Side-chain swaps in a nanobody against an S4 domain-containing protein

The target was the RNA-binding S4 domain-containing protein from Terrabacteria group bacterium ANGP1.

Target sequence, possibly a single domain of the protein: MRLDKFLQLSRLVRRRTLANRLCQAGRVTLNGRPADPAAAVHPGDIVAVSLVTRRLRARVRSIPTGRAGQEDCVDVLEDRAPE

Starting nanobody, numbered sequentially along the chain: QVQLQESGGGLVQAGGSLRLSCAASGSIFGITTMGWYRQAPGKQRELVAVINSGGAAYADSVKGRFTISRDNAKNTVYLQMDSLRPEDTAVYYCNAQLSGPPGKDYWGQGTQVTVSS

Predicted complex (target, then binder):
């Protein structure tokens, strides 16, 4: 599954267009490296997102089946305000 | 099939240290990610630390005190726990993620860590 689609379906990012822009801006890492919106996401991957108001880091448990709002597909490690 | 064997739990005074180990055996070539979860009495199980080829990540509650590491030659993951607090008291579970669909997880039996004040 594409990273931008995964970010939206997992509810880590509300809108897919925002997820795409965050990837393009280098605000999203996959396994410690900045990743393109089209990067493939697999179970066990570590995803990090730097939002203006939040810093998120999570482990991917499963790939959503395409249904919206599947928030149980990640285990969150970090969810805090930016420093 | 993957078997996970935890060791290193026990009783320790606050401020002390423990090192947990988890050895993986069986069909291990598909393992991409290993990690430690913990469950305290009356609480939900929580992810503590995880490691894959891209590095390690930690829960906020343990960052700076716990260190996860992996010895690929031994197929073993470690959790070094320093500056232990009574709130770290829990059963600690090793977890291994296999590659491929459906992304099956394997769990160890758990090891008790008790931190006394």
């Amino acid at each position: 599954m594409r990273l931008d689609k995964f970010l939206q379906l997992s509810r880590l990012v509300r809108r897919r267009t925002l997820a795409n822009r965050l990837c393009q801006a280098g605000r999203v890492t996959l396994n410690g490296r900045p990743a393109d919106p089209a990067a493939a996401v697999h179970p066990g991957d570590i995803v990090a997102v730097s939002l203006v108001t939040r810093r998120l880091r999570a482990r991917v448990r499963s790939i959503p089946t395409g249904r919206a709002g599947q928030e149980d597909c990640v285990d969150v490690l970090e969810d805090r305000a930016p420093e | 099939q993957v078997q996970l064997q935890e060791s290193g739990g026990g009783l320790v005074q606050a401020g002390g240290s423990l090192r947990l180990s988890c050895a993986a055996s069986g069909s291990i070539f598909g393992i991409t990610t290993m990690g430690w979860y913990r469950q305290a009495p009356g609480k939900q199980r929580e992810l503590v630390a995880v490691i894959n080829s891209g590095g390690a990540a930690y829960a906020d509650s343990v960052k700076g005190r716990f260190t996860i590491s992996r010895d690929n030659a031994k197929n073993t993951v470690y959790l070094q726990m320093d500056s232990l607090r009574p709130e770290d008291t829990a059963v600690y579970y090793c977890n291994a993620q296999l590659s491929g669909p459906p992304g099956k997880d394997y769990w160890g039996q758990g090891t008790q860590v008790t931190v006394s004040s």

All structures and binding effects described here were predicted by computation, and none was measured.

Mutant 1. Asp105His was computed to be strongly unfavorable. In the starting design, this CDR3 aspartate formed salt bridges with the target's Arg59 and Arg61. With histidine in its place, the nanobody could not be positioned reliably on the target. Histidine is mostly uncharged at neutral pH, so the likely cost was the loss of a negative charge beside two arginines. The starting design remained the incumbent.

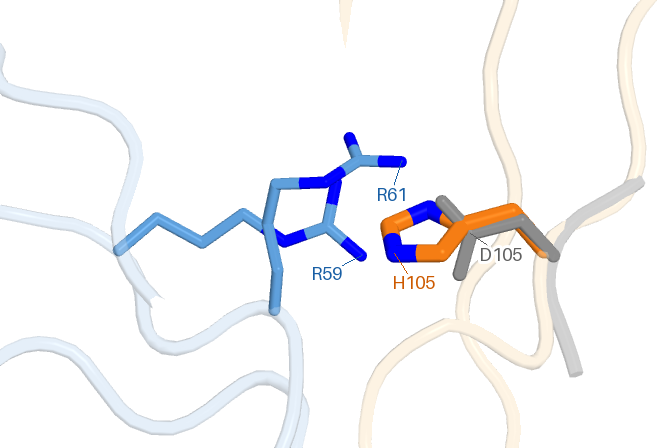
Asp105His overlaid on the earlier design's pose, with the old side chain in gray, the new one in orange, and the target's Arg59 and Arg61 in blue. Only one of the repeated predictions is pictured each time, with dashes for its possible hydrogen bonds; some don't hold up in repeat predictions, and the text doesn't count them.

Mutant 2. Gly55Asp + Asp105Ser was also computed to be strongly unfavorable. Gly55 in CDR2 had only grazed the target's Ile46, while Asp105 had paired with both arginines. No trustworthy binding mode emerged. Serine can form hydrogen bonds but is short and neutral, so removing the charge at 105 could have been enough, although a contribution from Asp55 could not be excluded.

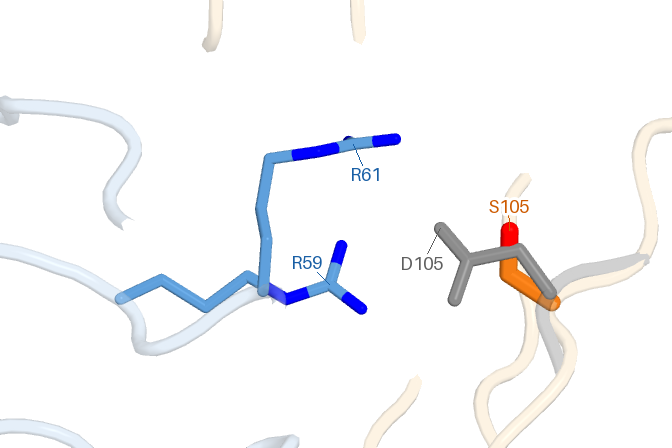
Asp105Ser overlaid on the earlier design's pose, with the target's Arg59 and Arg61.

Mutant 3. The computed effect of Ala57Asp was strongly unfavorable. The methyl group of this CDR2 alanine had rested against the target's Ile46 and Arg57, and the mutant's placement was uncertain. An aspartate might seem a natural partner for that arginine, but it would also bring a larger, charged group against isoleucine. The site probably had little tolerance for extra bulk or polarity.

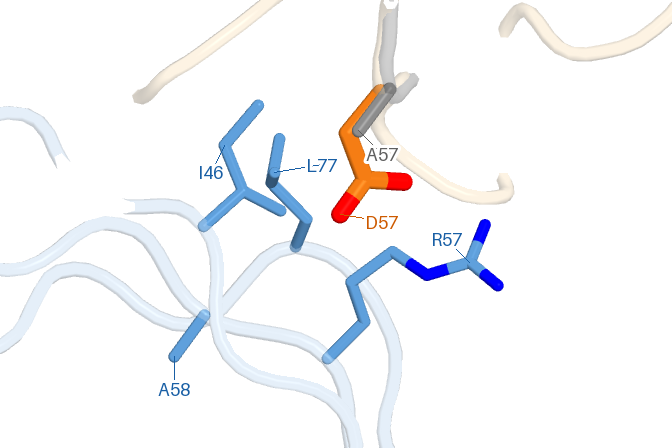
Ala57Asp overlaid on the earlier design's pose, with the target's Ile46, Arg57, Ala58 and Leu77.

Mutant 4. Thr33Leu, in CDR1, was computed to be strongly unfavorable. Threonine had lain against the target's Gly44 and hydrogen-bonded to its backbone. Leucine is larger and has no hydroxyl, and it left the complex without a dependable arrangement. A glycine exposes the target's main chain to close approach, which plausibly suited a small polar partner.

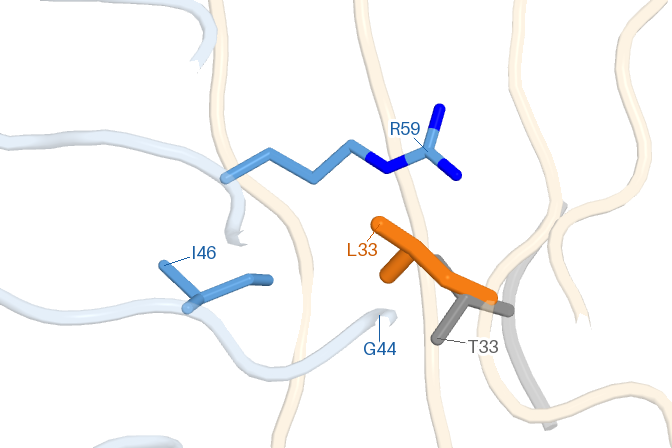
Thr33Leu overlaid on the earlier design's pose, with the target's Gly44, Ile46 and Arg59.

Mutant 5. For Thr33Asp + Asp105Asn, the computed outcome was strongly unfavorable. The pair replaced both the hydroxyl that bonded to the target's Gly44 and the charge that engaged its Arg59 and Arg61, and no new contacts could be assigned with confidence. Asparagine keeps the shape of aspartate without its charge, whereas aspartate cannot normally donate a hydrogen bond as threonine does. Either swap, or both, could have been responsible.

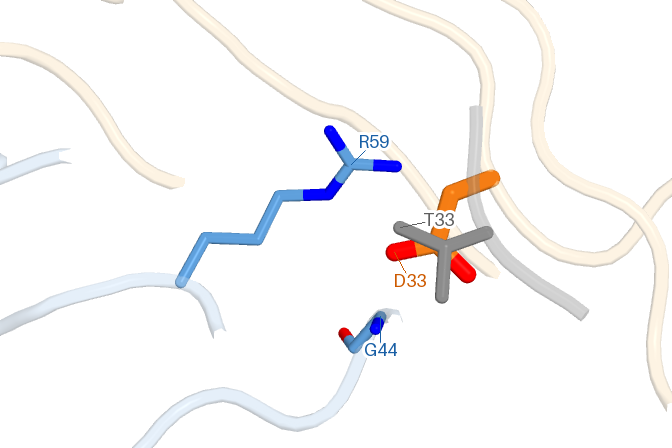
Thr33Asp with the target's Gly44 and Arg59.

Mutant 6. Val50Ile was computed to be unfavorable. Valine at this CDR2 position had touched the target's Ile46; isoleucine kept that contact and reached Arg59 as well. Elsewhere, the nanobody's Gln97 gained hydrogen bonds to the target backbone at Gly44 and Arg61. These gains did not explain the setback, and they showed that added contacts need not improve a design.

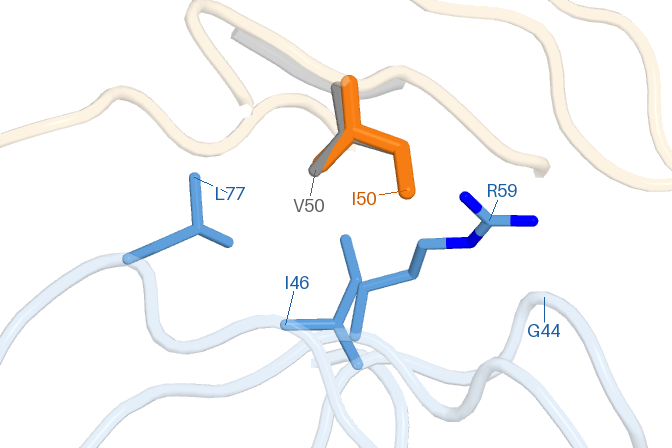
Val50Ile with the target's Gly44, Ile46, Arg59 and Leu77.

Mutant 7. Val50Ala + Tyr58Arg was computed to be strongly unfavorable. Both swaps lay in CDR2, where Val50 had met the target's Ile46 and Tyr58 had just brushed its Leu77. The mutant had no well-defined position on the target. Alanine may have left a gap beside Ile46, and arginine added positive charge near an arginine-rich surface, but the two effects could not be separated.

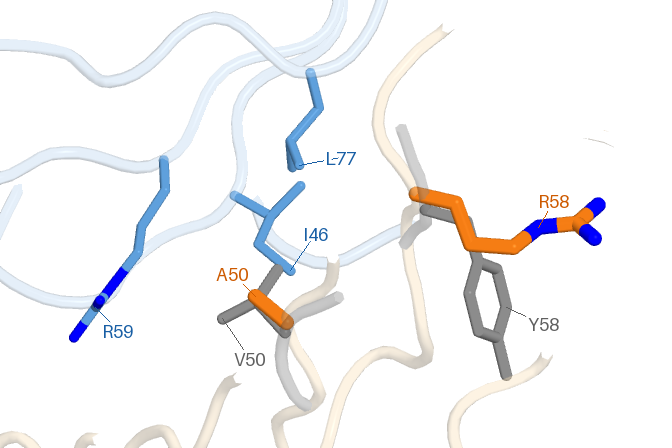
Val50Ala + Tyr58Arg with the target's Ile46, Arg59 and Leu77.

Mutant 8. The combination Asn52Asp + Ala59Lys was computed to be strongly unfavorable. Asn52 in CDR2 had hydrogen-bonded to the target's Asn31 and the backbone of Gly44 while leaning on Ile46. Ala59, also in CDR2, had made only marginal contact with the target's Leu77. The mutant's binding mode was unresolved. Losing the amide's hydrogen-bond donor was one plausible cause, and introducing a long, positive lysine was another.

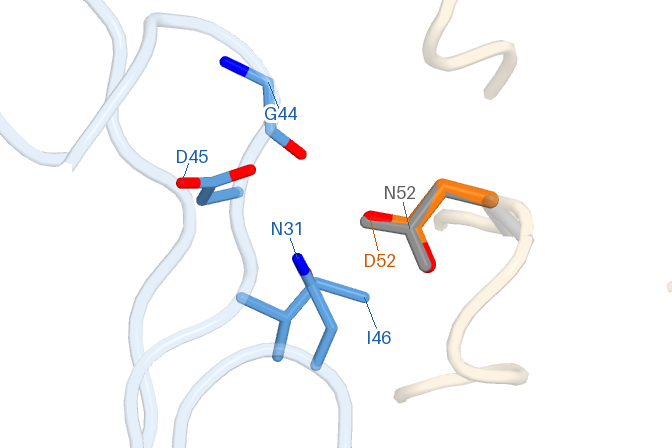
Asn52Asp overlaid on the earlier design's pose, with the target's Asn31, Gly44, Asp45 and Ile46.

Mutant 9. On its own, Asn52Gly was computed to be strongly unfavorable. It removed the side chain that had linked the target's Asn31, Gly44 and Ile46, and again no reliable complex resulted. This single swap supported the inference that the asparagine helped hold CDR2 in place, although glycine may also have made the loop more flexible.

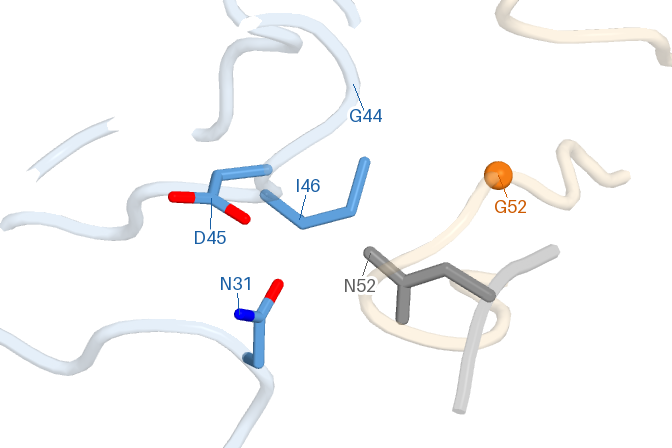
Asn52Gly with the target's Asn31, Gly44, Asp45 and Ile46.

Mutant 10. Asn95Asp + Gly103Ser was computed to be favorable and became the incumbent. Both swaps were in CDR3. At 95, a hydrogen bond to the target's Arg59 became a salt bridge, with almost no change in side-chain shape. At 103, glycine had only skimmed the target's Pro43 and Arg61, whereas serine settled against Pro43. Better charge pairing and a closer fit were both plausible benefits, and neither swap could be credited alone.

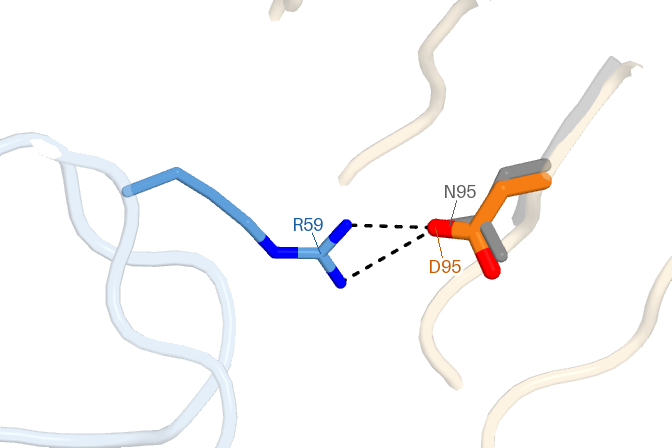
Asn95Asp with the target's Arg59.

Mutant 11. Against the new incumbent, Asp95Ser + Ser103Asp was computed to be strongly unfavorable. Ser95 lost the salt bridge to the target's Arg59 and made no consistent contact in its place. Asp103 stayed against the target's Pro43, reached Ser62 and hydrogen-bonded to the backbone of Ile63. The nanobody's Tyr37 also lost a hydrogen bond that it had made to the target's Arg61 in the incumbent. Net charge was unchanged, suggesting that the location of the carboxylate mattered, though harm from Asp103 itself remained possible.

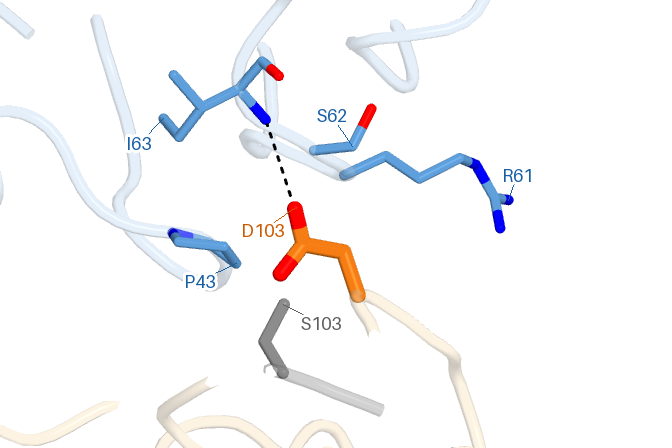
Ser103Asp with the target's Pro43, Arg61, Ser62 and Ile63.

Mutant 12. Thr33Arg was computed to be strongly unfavorable. Threonine's close, hydrogen-bonded contact with the target's Gly44 gave way to a complex too uncertain to interpret. Arginine can donate hydrogen bonds, but it was probably too long for this spot and may have been repelled by the target's Arg59. Together with the leucine and aspartate mutants, this pointed to a preference for a small, neutral, polar residue.

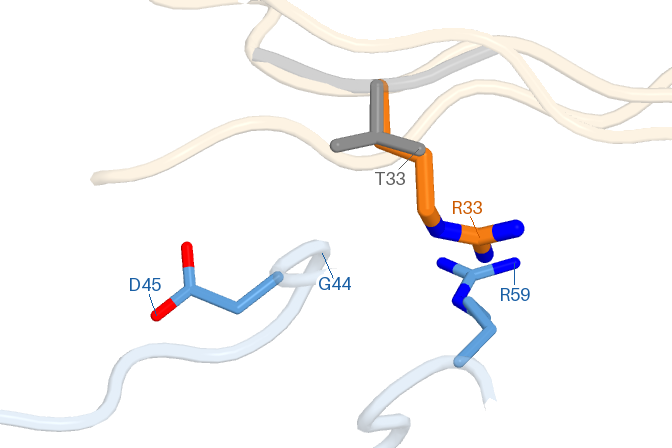
Thr33Arg overlaid on the earlier design's pose, with the target's Gly44, Asp45 and Arg59.

Mutant 13. The computed effect of Ala59Ile was unfavorable. Isoleucine turned alanine's faint contact with the target's Leu77 into a real hydrophobic one, but the neighboring framework residue Asp60 no longer lay against the target's Glu78. Since Asp60 also bonded backbone to backbone with Leu77, the added bulk may have disturbed a closely fitted stretch of the nanobody.

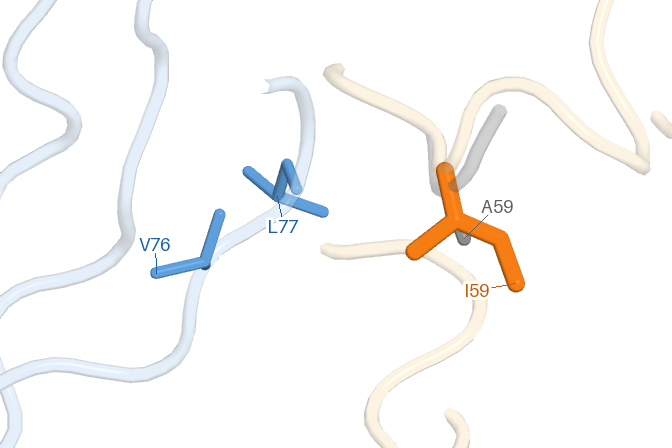
Ala59Ile with the target's Val76 and Leu77.

Mutant 14. Gln97Asp, in CDR3, was computed to be unfavorable. Glutamine had rested on the target's Pro43 and hydrogen-bonded to Arg59. Aspartate instead touched Gly44 and formed a salt bridge with Arg59, while the nanobody's Asp105 lost its own bridge to that arginine. With Asp95 already present, a third carboxylate apparently competed for the same partner, and the Pro43 contact was given up as well.

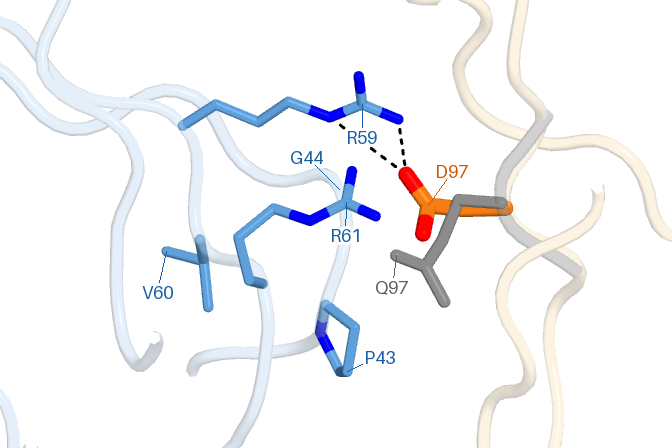
Gln97Asp with the target's Pro43, Gly44, Arg59, Val60 and Arg61.

Mutant 15. Gln97Val was computed to be favorable and took over as the incumbent. Valine kept the contact with the target's Pro43 and gave up the hydrogen bond to Arg59. Two links to the target's Arg61 also disappeared: the hydrogen bond from the nanobody's Tyr37 and the salt bridge from Asp105. A compact hydrophobic side chain may have suited the proline ring while leaving Arg59 to the two aspartates, but the contacts alone did not account for the gain.

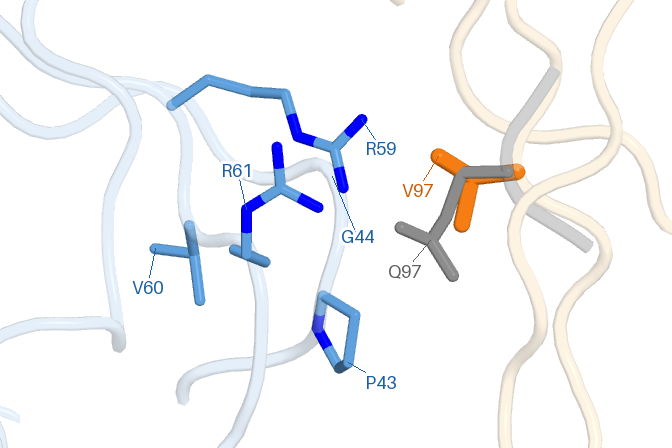
Gln97Val with the target's Pro43, Gly44, Arg59, Val60 and Arg61.

Mutant 16. Ala57Thr was computed to be strongly unfavorable. In the incumbent, alanine lay against the target's Ile46. Threonine retained that contact and added one with Leu77, but the nanobody's Asn52 lost its own contact with Ile46. As with aspartate at this position, a larger and more polar side chain seemed to fit poorly, here perhaps by shifting CDR2.

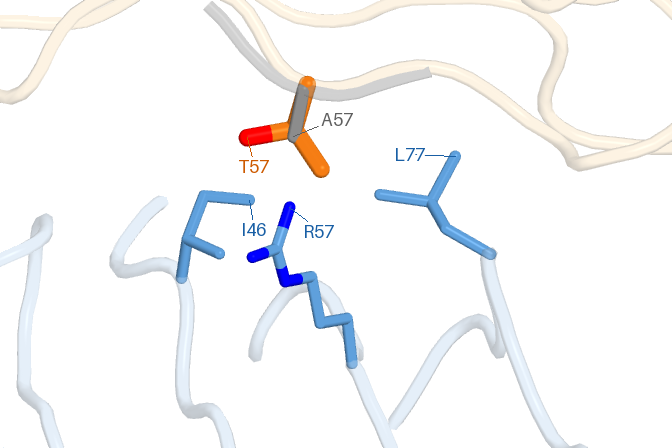
Ala57Thr with the target's Ile46, Arg57 and Leu77.

The best design overall was mutant 15, carrying Asn95Asp + Gln97Val + Gly103Ser. Its computed advantage over the starting design was large, and its interface was predicted with moderate confidence.

Final sequence: QVQLQESGGGLVQAGGSLRLSCAASGSIFGITTMGWYRQAPGKQRELVAVINSGGAAYADSVKGRFTISRDNAKNTVYLQMDSLRPEDTAVYYCDAVLSGPPSKDYWGQGTQVTVSS

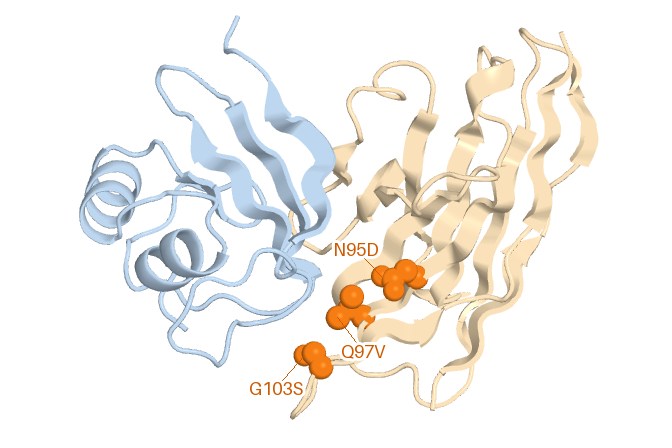
The whole final complex, with the target in pale blue, the nanobody in pale orange, and the side chains that differ from the start as orange spheres.

The predictions favored a binder that met the target's Arg59 with two carboxylates, Asp95 and Asp105, and its Pro43 with compact neutral side chains, Val97 and Ser103. Every mutant lacking Asp105 fared much worse, although its bridge to the target's Arg61 appeared dispensable. Around the target's Asn31, Gly44 and Ile46, the preferred residues were modest in size: a hydroxyl at Thr33, an amide at Asn52, and small hydrophobic groups at Val50 and Ala57.

The nanobody's framework carried the rest of the modelled interface, though it was never varied. Tyr37 hydrogen-bonded to the target's Arg59 and Asp75, Leu47 covered its Asp75 and Leu77, Asp60 bonded to the Leu77 backbone and paired with Arg80, and Lys63 paired with Glu78.

The predictions argued against enlarging binder positions 33, 50, 57 or 59, removing the amide at 52, neutralizing 105, or crowding the target's Arg59 with a third carboxylate at 97. They favored well-placed charges and a close fit over simply adding contacts.